The binder covers a patch of the ribonuclease VapC from Caulobacterales where helices meet loops. Aromatic and methionine side chains make much of this surface hydrophobic, with charged residues and exposed backbone among them.

Target sequence: MRIVVDSSVLVAIATFEADRAAYMQAMEAAAEILISPMNYVEAGIVLTGKGVFVSRDSFDAWLADYRVMIASEPVVDAVALDAYLRFGKGHHPARLNLADCFAYALAKSLDAPLLYKGDDFLLTDVRSALD

Starting minibinder, 80 residues: SAVDKLTPFLRVLVRRVGERVARLSDWFRDNPAGQREAARIARNMSDDERAAFVEVYEGDPRLRTMVAAVRQEQARRAAQ

This is the structural model for those sequences.
Amino acid sequence: MRIVVDSSVLVAIATFEADRAAYMQAMEAAAEILISPMNYVEAGIVLTGKGVFVSRDSFDAWLADYRVMIASEPVVDAVALDAYLRFGKGHHPARLNLADCFAYALAKSLDAPLLYKGDDFLLTDVRSALD
Amino acid sequence: SAVDKLTPFLRVLVRRVGERVARLSDWFRDNPAGQREAARIARNMSDDERAAFVEVYEGDPRLRTMVAAVRQEQARRAAQ
């Protein structure tokens, strides 16, 4: 099964949050694990800012250890904009931010479930990888 | 061995924790925020992760504080 991961999952794993075990199990079971370039950048900024990684090279090595690949599709930009207009802050109770919209867009474009923390995407029509 | 019970992804995570703690060993040892973080990490580990962490890092002086936190959590859970 191919899954798309949101930045929140990588942050939960790298900072050793209690819910990380479920995310790691889903990732380990997946045949392919994909992340949008926007979510790669967001996770990288958050995790280097927390001192978890000292460099981009150490972050990239960690993603490789978990078989996480950066992926995009030709239509993702348009789908992400549509997602913001539909689910974004000021448009919908889901209140997706920019990076959320790219995670959503990649998952929808690939017809793949999204792995995300807590209830971040529950009010959207994206399938959850935890089910 | 305890490490053998971990999946490959869990082994990577145990190694990453060890590397982070080794890099920041003074902060984990001396700063109250670091001491709280060590306790939180130990509490959030599974039983298998705790056992594997001790097996790998018990003899490493840079990890002594974190190993102690893990062993304290093991003892706390055994008393429950």

All structures and binding outcomes here are computed predictions, and none has been measured in an experiment.

The binder's first helix runs from target E28 and Y66, past target F16, to the target loop around V52. Its second helix also meets target F16, and its third reaches target R20. Each design modifies the current lead, initially the starting sequence, and substitutions carry forward only when the design becomes the new lead.

## Design 1: F9Y

F9Y gives a poorer predicted binder. In the first helix, binder F9 nestles among target M27, E28, I33 and Y66. The variant cannot be placed reliably, but the added hydroxyl may suit this largely nonpolar pocket poorly.

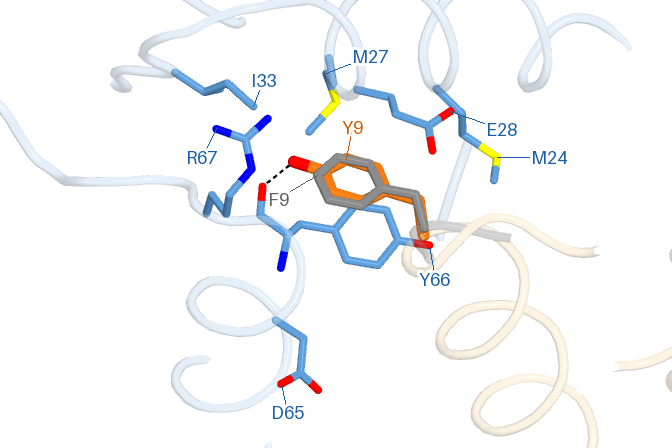
F9Y near target M27, E28, I33 and Y66, with the old side chain gray, the new one orange and target residues blue. The close-ups each come from a single predicted structure, whose polar contacts are dashed; the text goes by what most predictions agree on, which may be fewer bonds.

## Design 2: V12K, N44R, S46Q

With V12K, N44R and S46Q, predicted binding is greatly reduced. Binder V12 lies against target D65 and Y66, binder N44 hydrogen-bonds to the backbone of target F16, and binder S46 only grazes target R20. No dependable pose emerges, and the three effects cannot be separated.

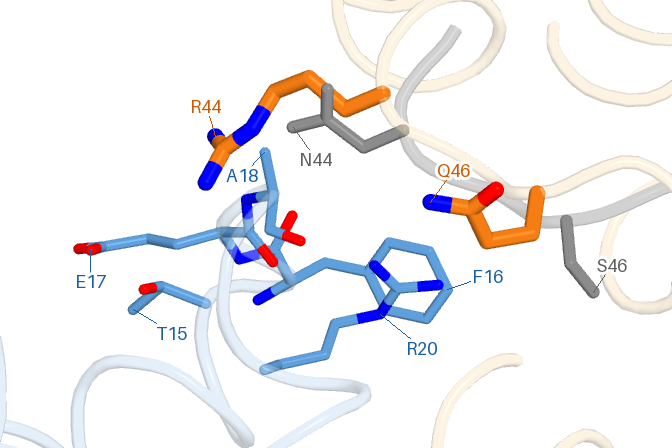
N44R and S46Q overlaid on the earlier pose, near target F16, A18 and R20.

## Design 3: F9V

F9V is predicted to be severely damaging. Valine keeps the position hydrophobic but is probably too short to fill the space between target M27, I33 and Y66. The modelled complex is too uncertain to confirm this.

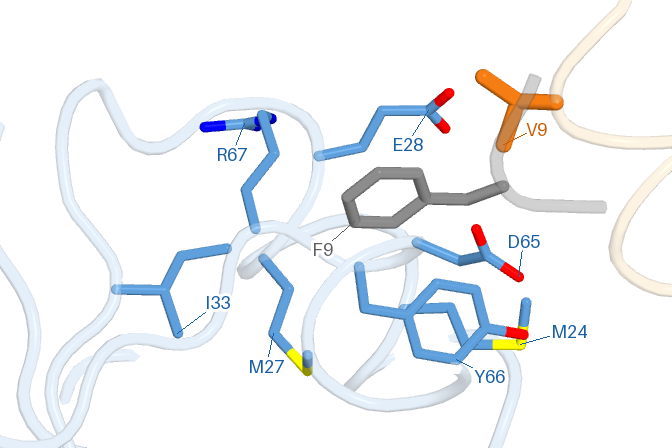
F9V overlaid on the earlier pose, among target M27, I33 and Y66.

## Design 4: R20Y

R20Y yields a far better predicted binder and becomes the current lead. The arginine, in the first helix, has no steady partner, whereas tyrosine rests against target F16 and V52. Covering these nonpolar side chains plausibly outweighs the packing that binder N44 and M45 lose with target F16.

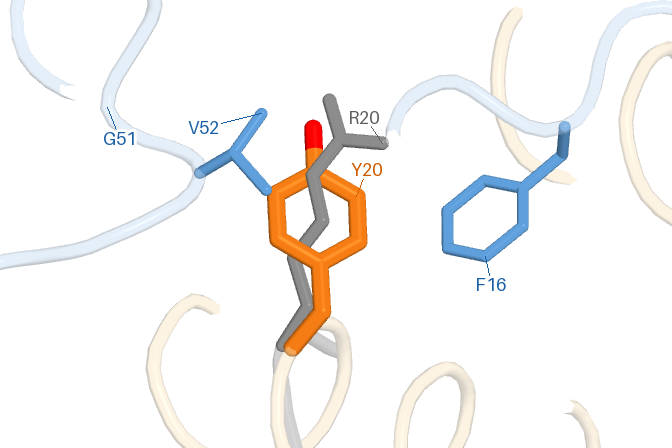
R20Y beside target F16, G51 and V52.

## Design 5: P8Y, N44F, M45D

Together, P8Y, N44F and M45D underperform badly in silico. Binder positions 8 and 45 make only glancing contact before and after. Phenylalanine at binder 44 cannot reproduce the asparagine's hydrogen bond to the target F16 backbone and finds no other partner. That loss may contribute, although the whole binder also shifts.

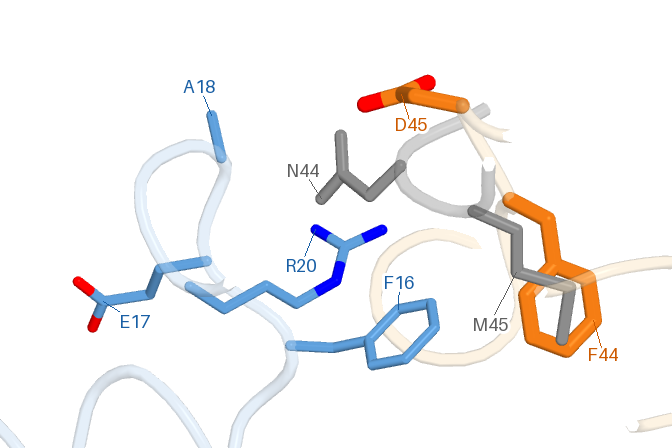
N44F and M45D near target F16, A18 and R20.

## Design 6: Y20Q

Predicted binding is reduced by Y20Q. Glutamine merely brushes target A14 and V52, where tyrosine covers target F16 and V52. Both arginine and glutamine fall short of tyrosine here, suggesting that the broad ring is what matters.

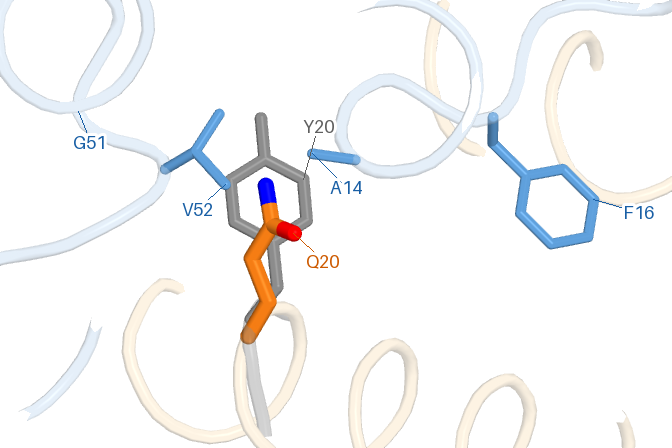
Y20Q with target A14, F16 and V52.

## Design 7: V12L

V12L underperforms the current lead in silico. Leucine still meets target D65 and Y66, but binder R15 loses its salt bridge to target D65, and binder Y20 leaves target F16. A differently shaped side chain may disturb the seating of the helix.

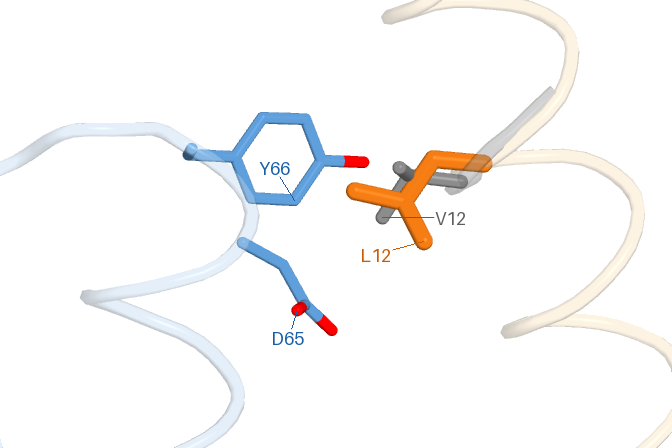
V12L against target D65 and Y66.

## Design 8: R40E

R40E makes a much poorer predicted binder. From the second helix, binder R40 donates hydrogen bonds to the backbone of target T15 and F16, while glutamate makes no lasting contact. A carboxylate cannot donate to backbone carbonyls, which likely explains the cost.

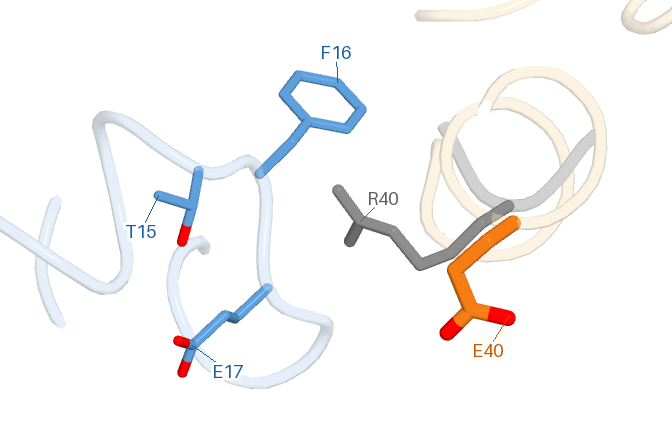
R40E near target T15, F16 and E17.

## Design 9: F9I, R40Y, M45E

Combining F9I, R40Y and M45E sharply reduces predicted binding. The binder gives up both the ring in the pocket by target M27 and the arginine that bonds to the target backbone, while binder M45 has little contact to lose. Without a trustworthy pose, the blame cannot be divided.

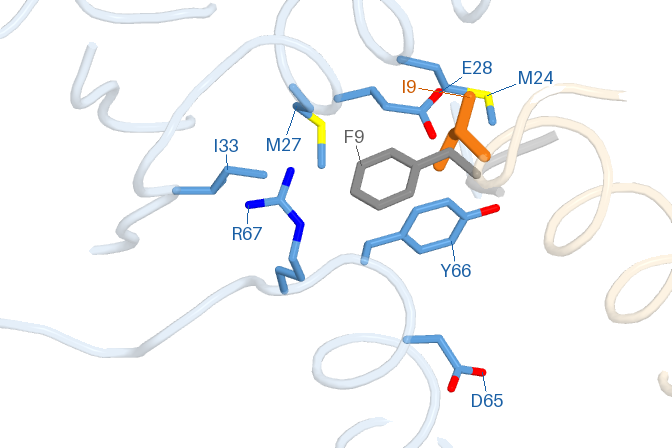
F9I overlaid on the earlier pose, among target M27, I33 and Y66.

## Design 10: T7R, F9W, R23H

The set T7R, F9W and R23H is predicted to be highly damaging. Binder R7, just before the first helix, replaces a hydrogen bond to target E28 with a salt bridge. However, binder W9 loses contact with target I33, and binder H23 keeps target V54 but drops the backbone hydrogen bonds to target G51 and V52. Either loss could outweigh the new charge pair.

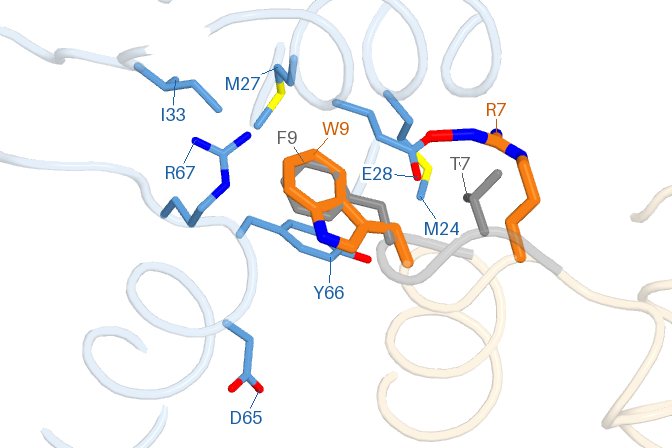
F9W and T7R near target M27, E28, I33 and Y66.

## Design 11: P8K

P8K greatly reduces predicted binding. Binder P8 scarcely reaches target E28, so contacts do not explain the result, and the variant's placement is uncertain. Proline may help define the start of the first helix.

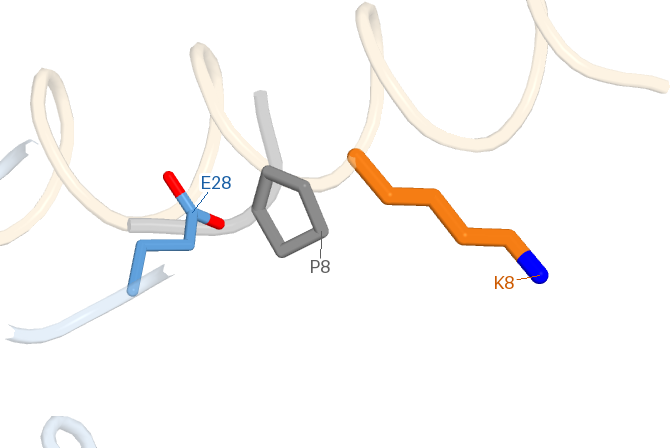
P8K overlaid on the earlier pose, beside target E28.

## Design 12: L10Q

L10Q strongly outperforms the current lead in silico and replaces it. Leucine sits against target M24, which glutamine only skims, and binder T7 and Y20 also lose some packing. The contacts offer no explanation for the gain.

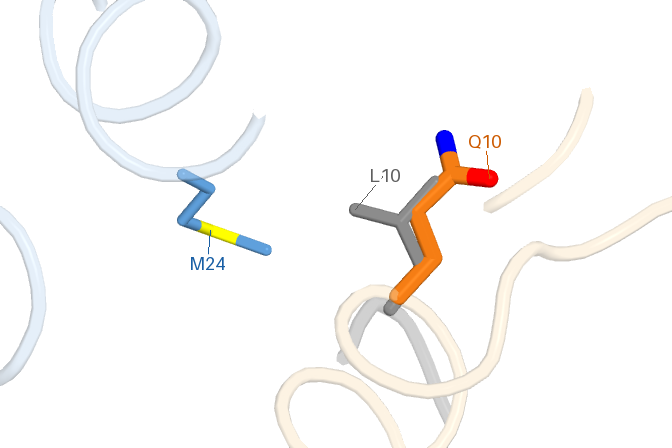
L10Q next to target M24.

## Design 13: V12K

On its own, V12K is predicted to be damaging. Lysine stays against target D65 and Y66 but forms no salt bridge with the aspartate. Binder F9 and L13 lose contact with target R67 and R20, respectively, again hinting that position 12 influences how the helix sits.

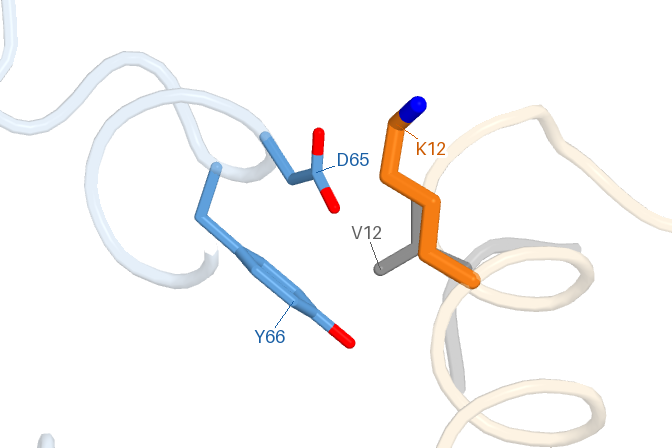
V12K against target D65 and Y66.

## Design 14: V12M, R23Y, R40W

The design carrying V12M, R23Y and R40W is a far poorer predicted binder. It replaces the valine beside target Y66 and both arginines that bond to the target backbone. Losing those bonds is a plausible cause, though no reliable complex is available to check.

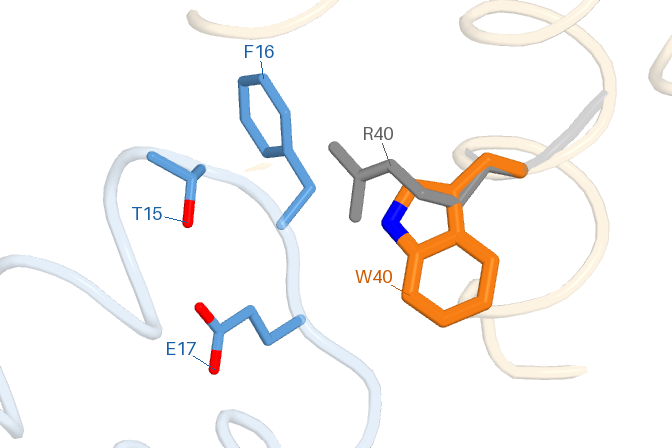
R40W overlaid on the earlier pose, near target T15, F16 and E17.

## Design 15: R15K, R40M, E49A

With R15K, R40M and E49A, predicted binding is reduced. The salt bridges from binder R15 to target D65 and from binder E49 to target R20 disappear, as do the backbone bonds of binder R40. The binder adopts a different pose, with its M40 against target D65 and Y66, so this says little about methionine at the original site.

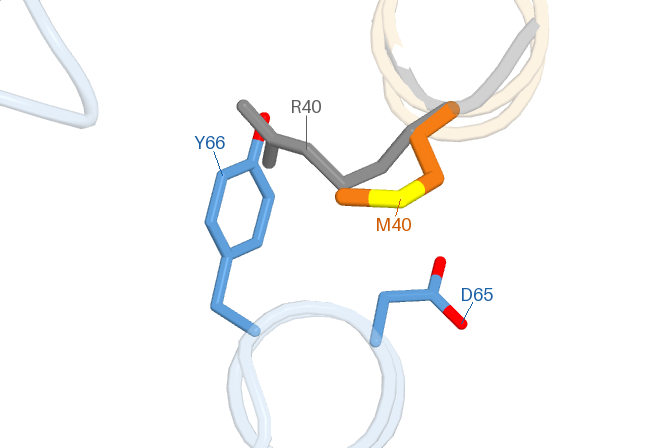
R40M near target D65 and Y66, with the old binder overlaid on the new pose.

## Design 16: L13Y, R16H, G18A

L13Y, R16H and G18A together improve predicted binding, and all three enter the current lead. Binder Y13 keeps the leucine's contacts with target F16, R20 and M24 and adds a hydrogen bond to that arginine. Binder R16, which by now touches target W62 and pairs with target D65, gives way to a histidine that lies among target A14, F16, F53 and W62 and hydrogen-bonds to the tryptophan.

Binder position 18 has no steady contact either way, though alanine generally favors a helix more than glycine does. Any of the three could contribute.

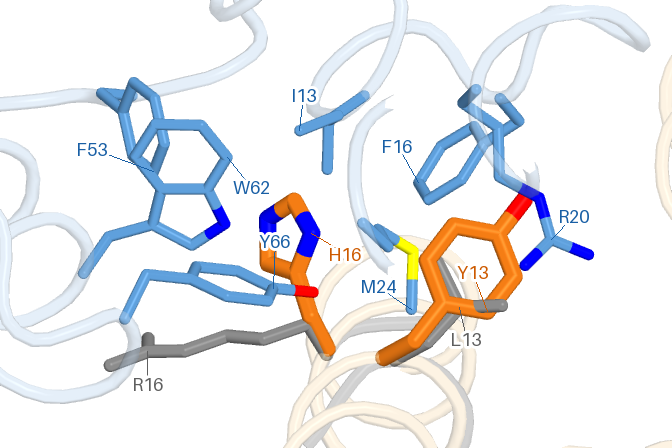
L13Y and R16H among target F16, R20, M24, F53 and W62.

## Design 17: V12I

V12I is predicted to be tolerated, with essentially no change, so the current lead stays. Isoleucine keeps the contacts with target D65 and Y66. Like valine, and unlike leucine or lysine, it branches at the beta carbon, which may be the shape this site prefers.

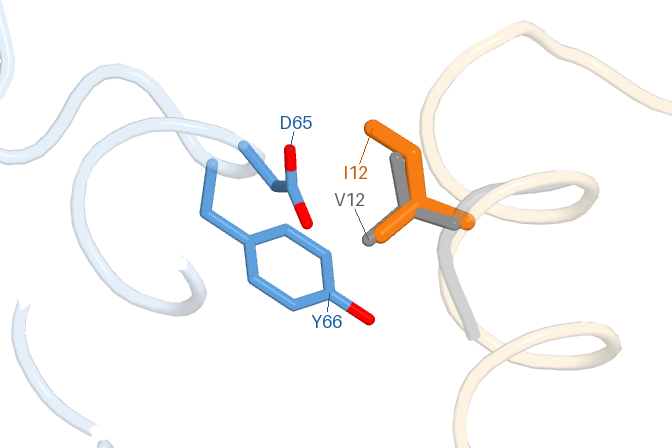
V12I against target D65 and Y66.

## What the target wants

Design 16 is the best overall, a far better predicted binder than the start, with a confidently modelled interface. It carries L10Q, L13Y, R16H, G18A and R20Y.

Final sequence: SAVDKLTPFQRVYVRHVAEYVARLSDWFRDNPAGQREAARIARNMSDDERAAFVEVYEGDPRLRTMVAAVRQEQARRAAQ

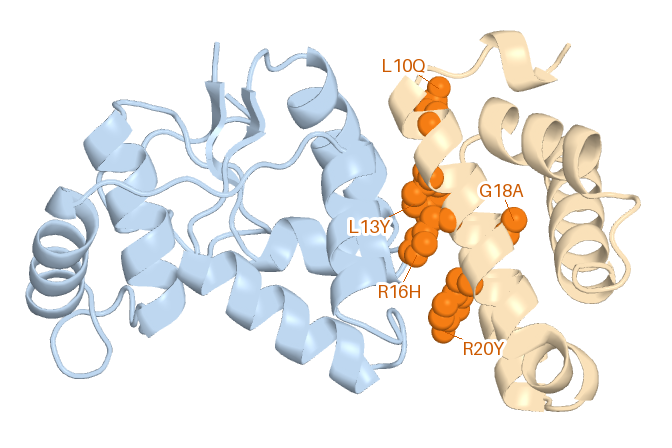
The final complex, with the target pale blue, the binder pale orange and side chains that differ from the start as orange spheres.

Along the binder's first helix, the predictions favor phenylalanine at 9 for the pocket formed by target M27, I33 and Y66, valine or isoleucine at 12, and tyrosine at 20 over target F16 and V52. Binder Y13 and H16 supply rings that both pack and hydrogen-bond, though they are supported only as a group with binder A18. Proline at 8 and glutamine at 10 are favored despite minimal contact.

Around this core, the favored designs keep a set of polar anchors. Binder R40 and N44 bond to the backbone around target F16, and binder R23 to that of target G51 and V52, while binder R15 and E49 pair with target D65 and R20. Of these, only binder R40 is tested alone.

The predictions argue against shrinking binder F9 or adding a hydroxyl to it, and against lysine at 8, leucine or lysine at 12, a flexible polar chain at 20, or an acid at 40.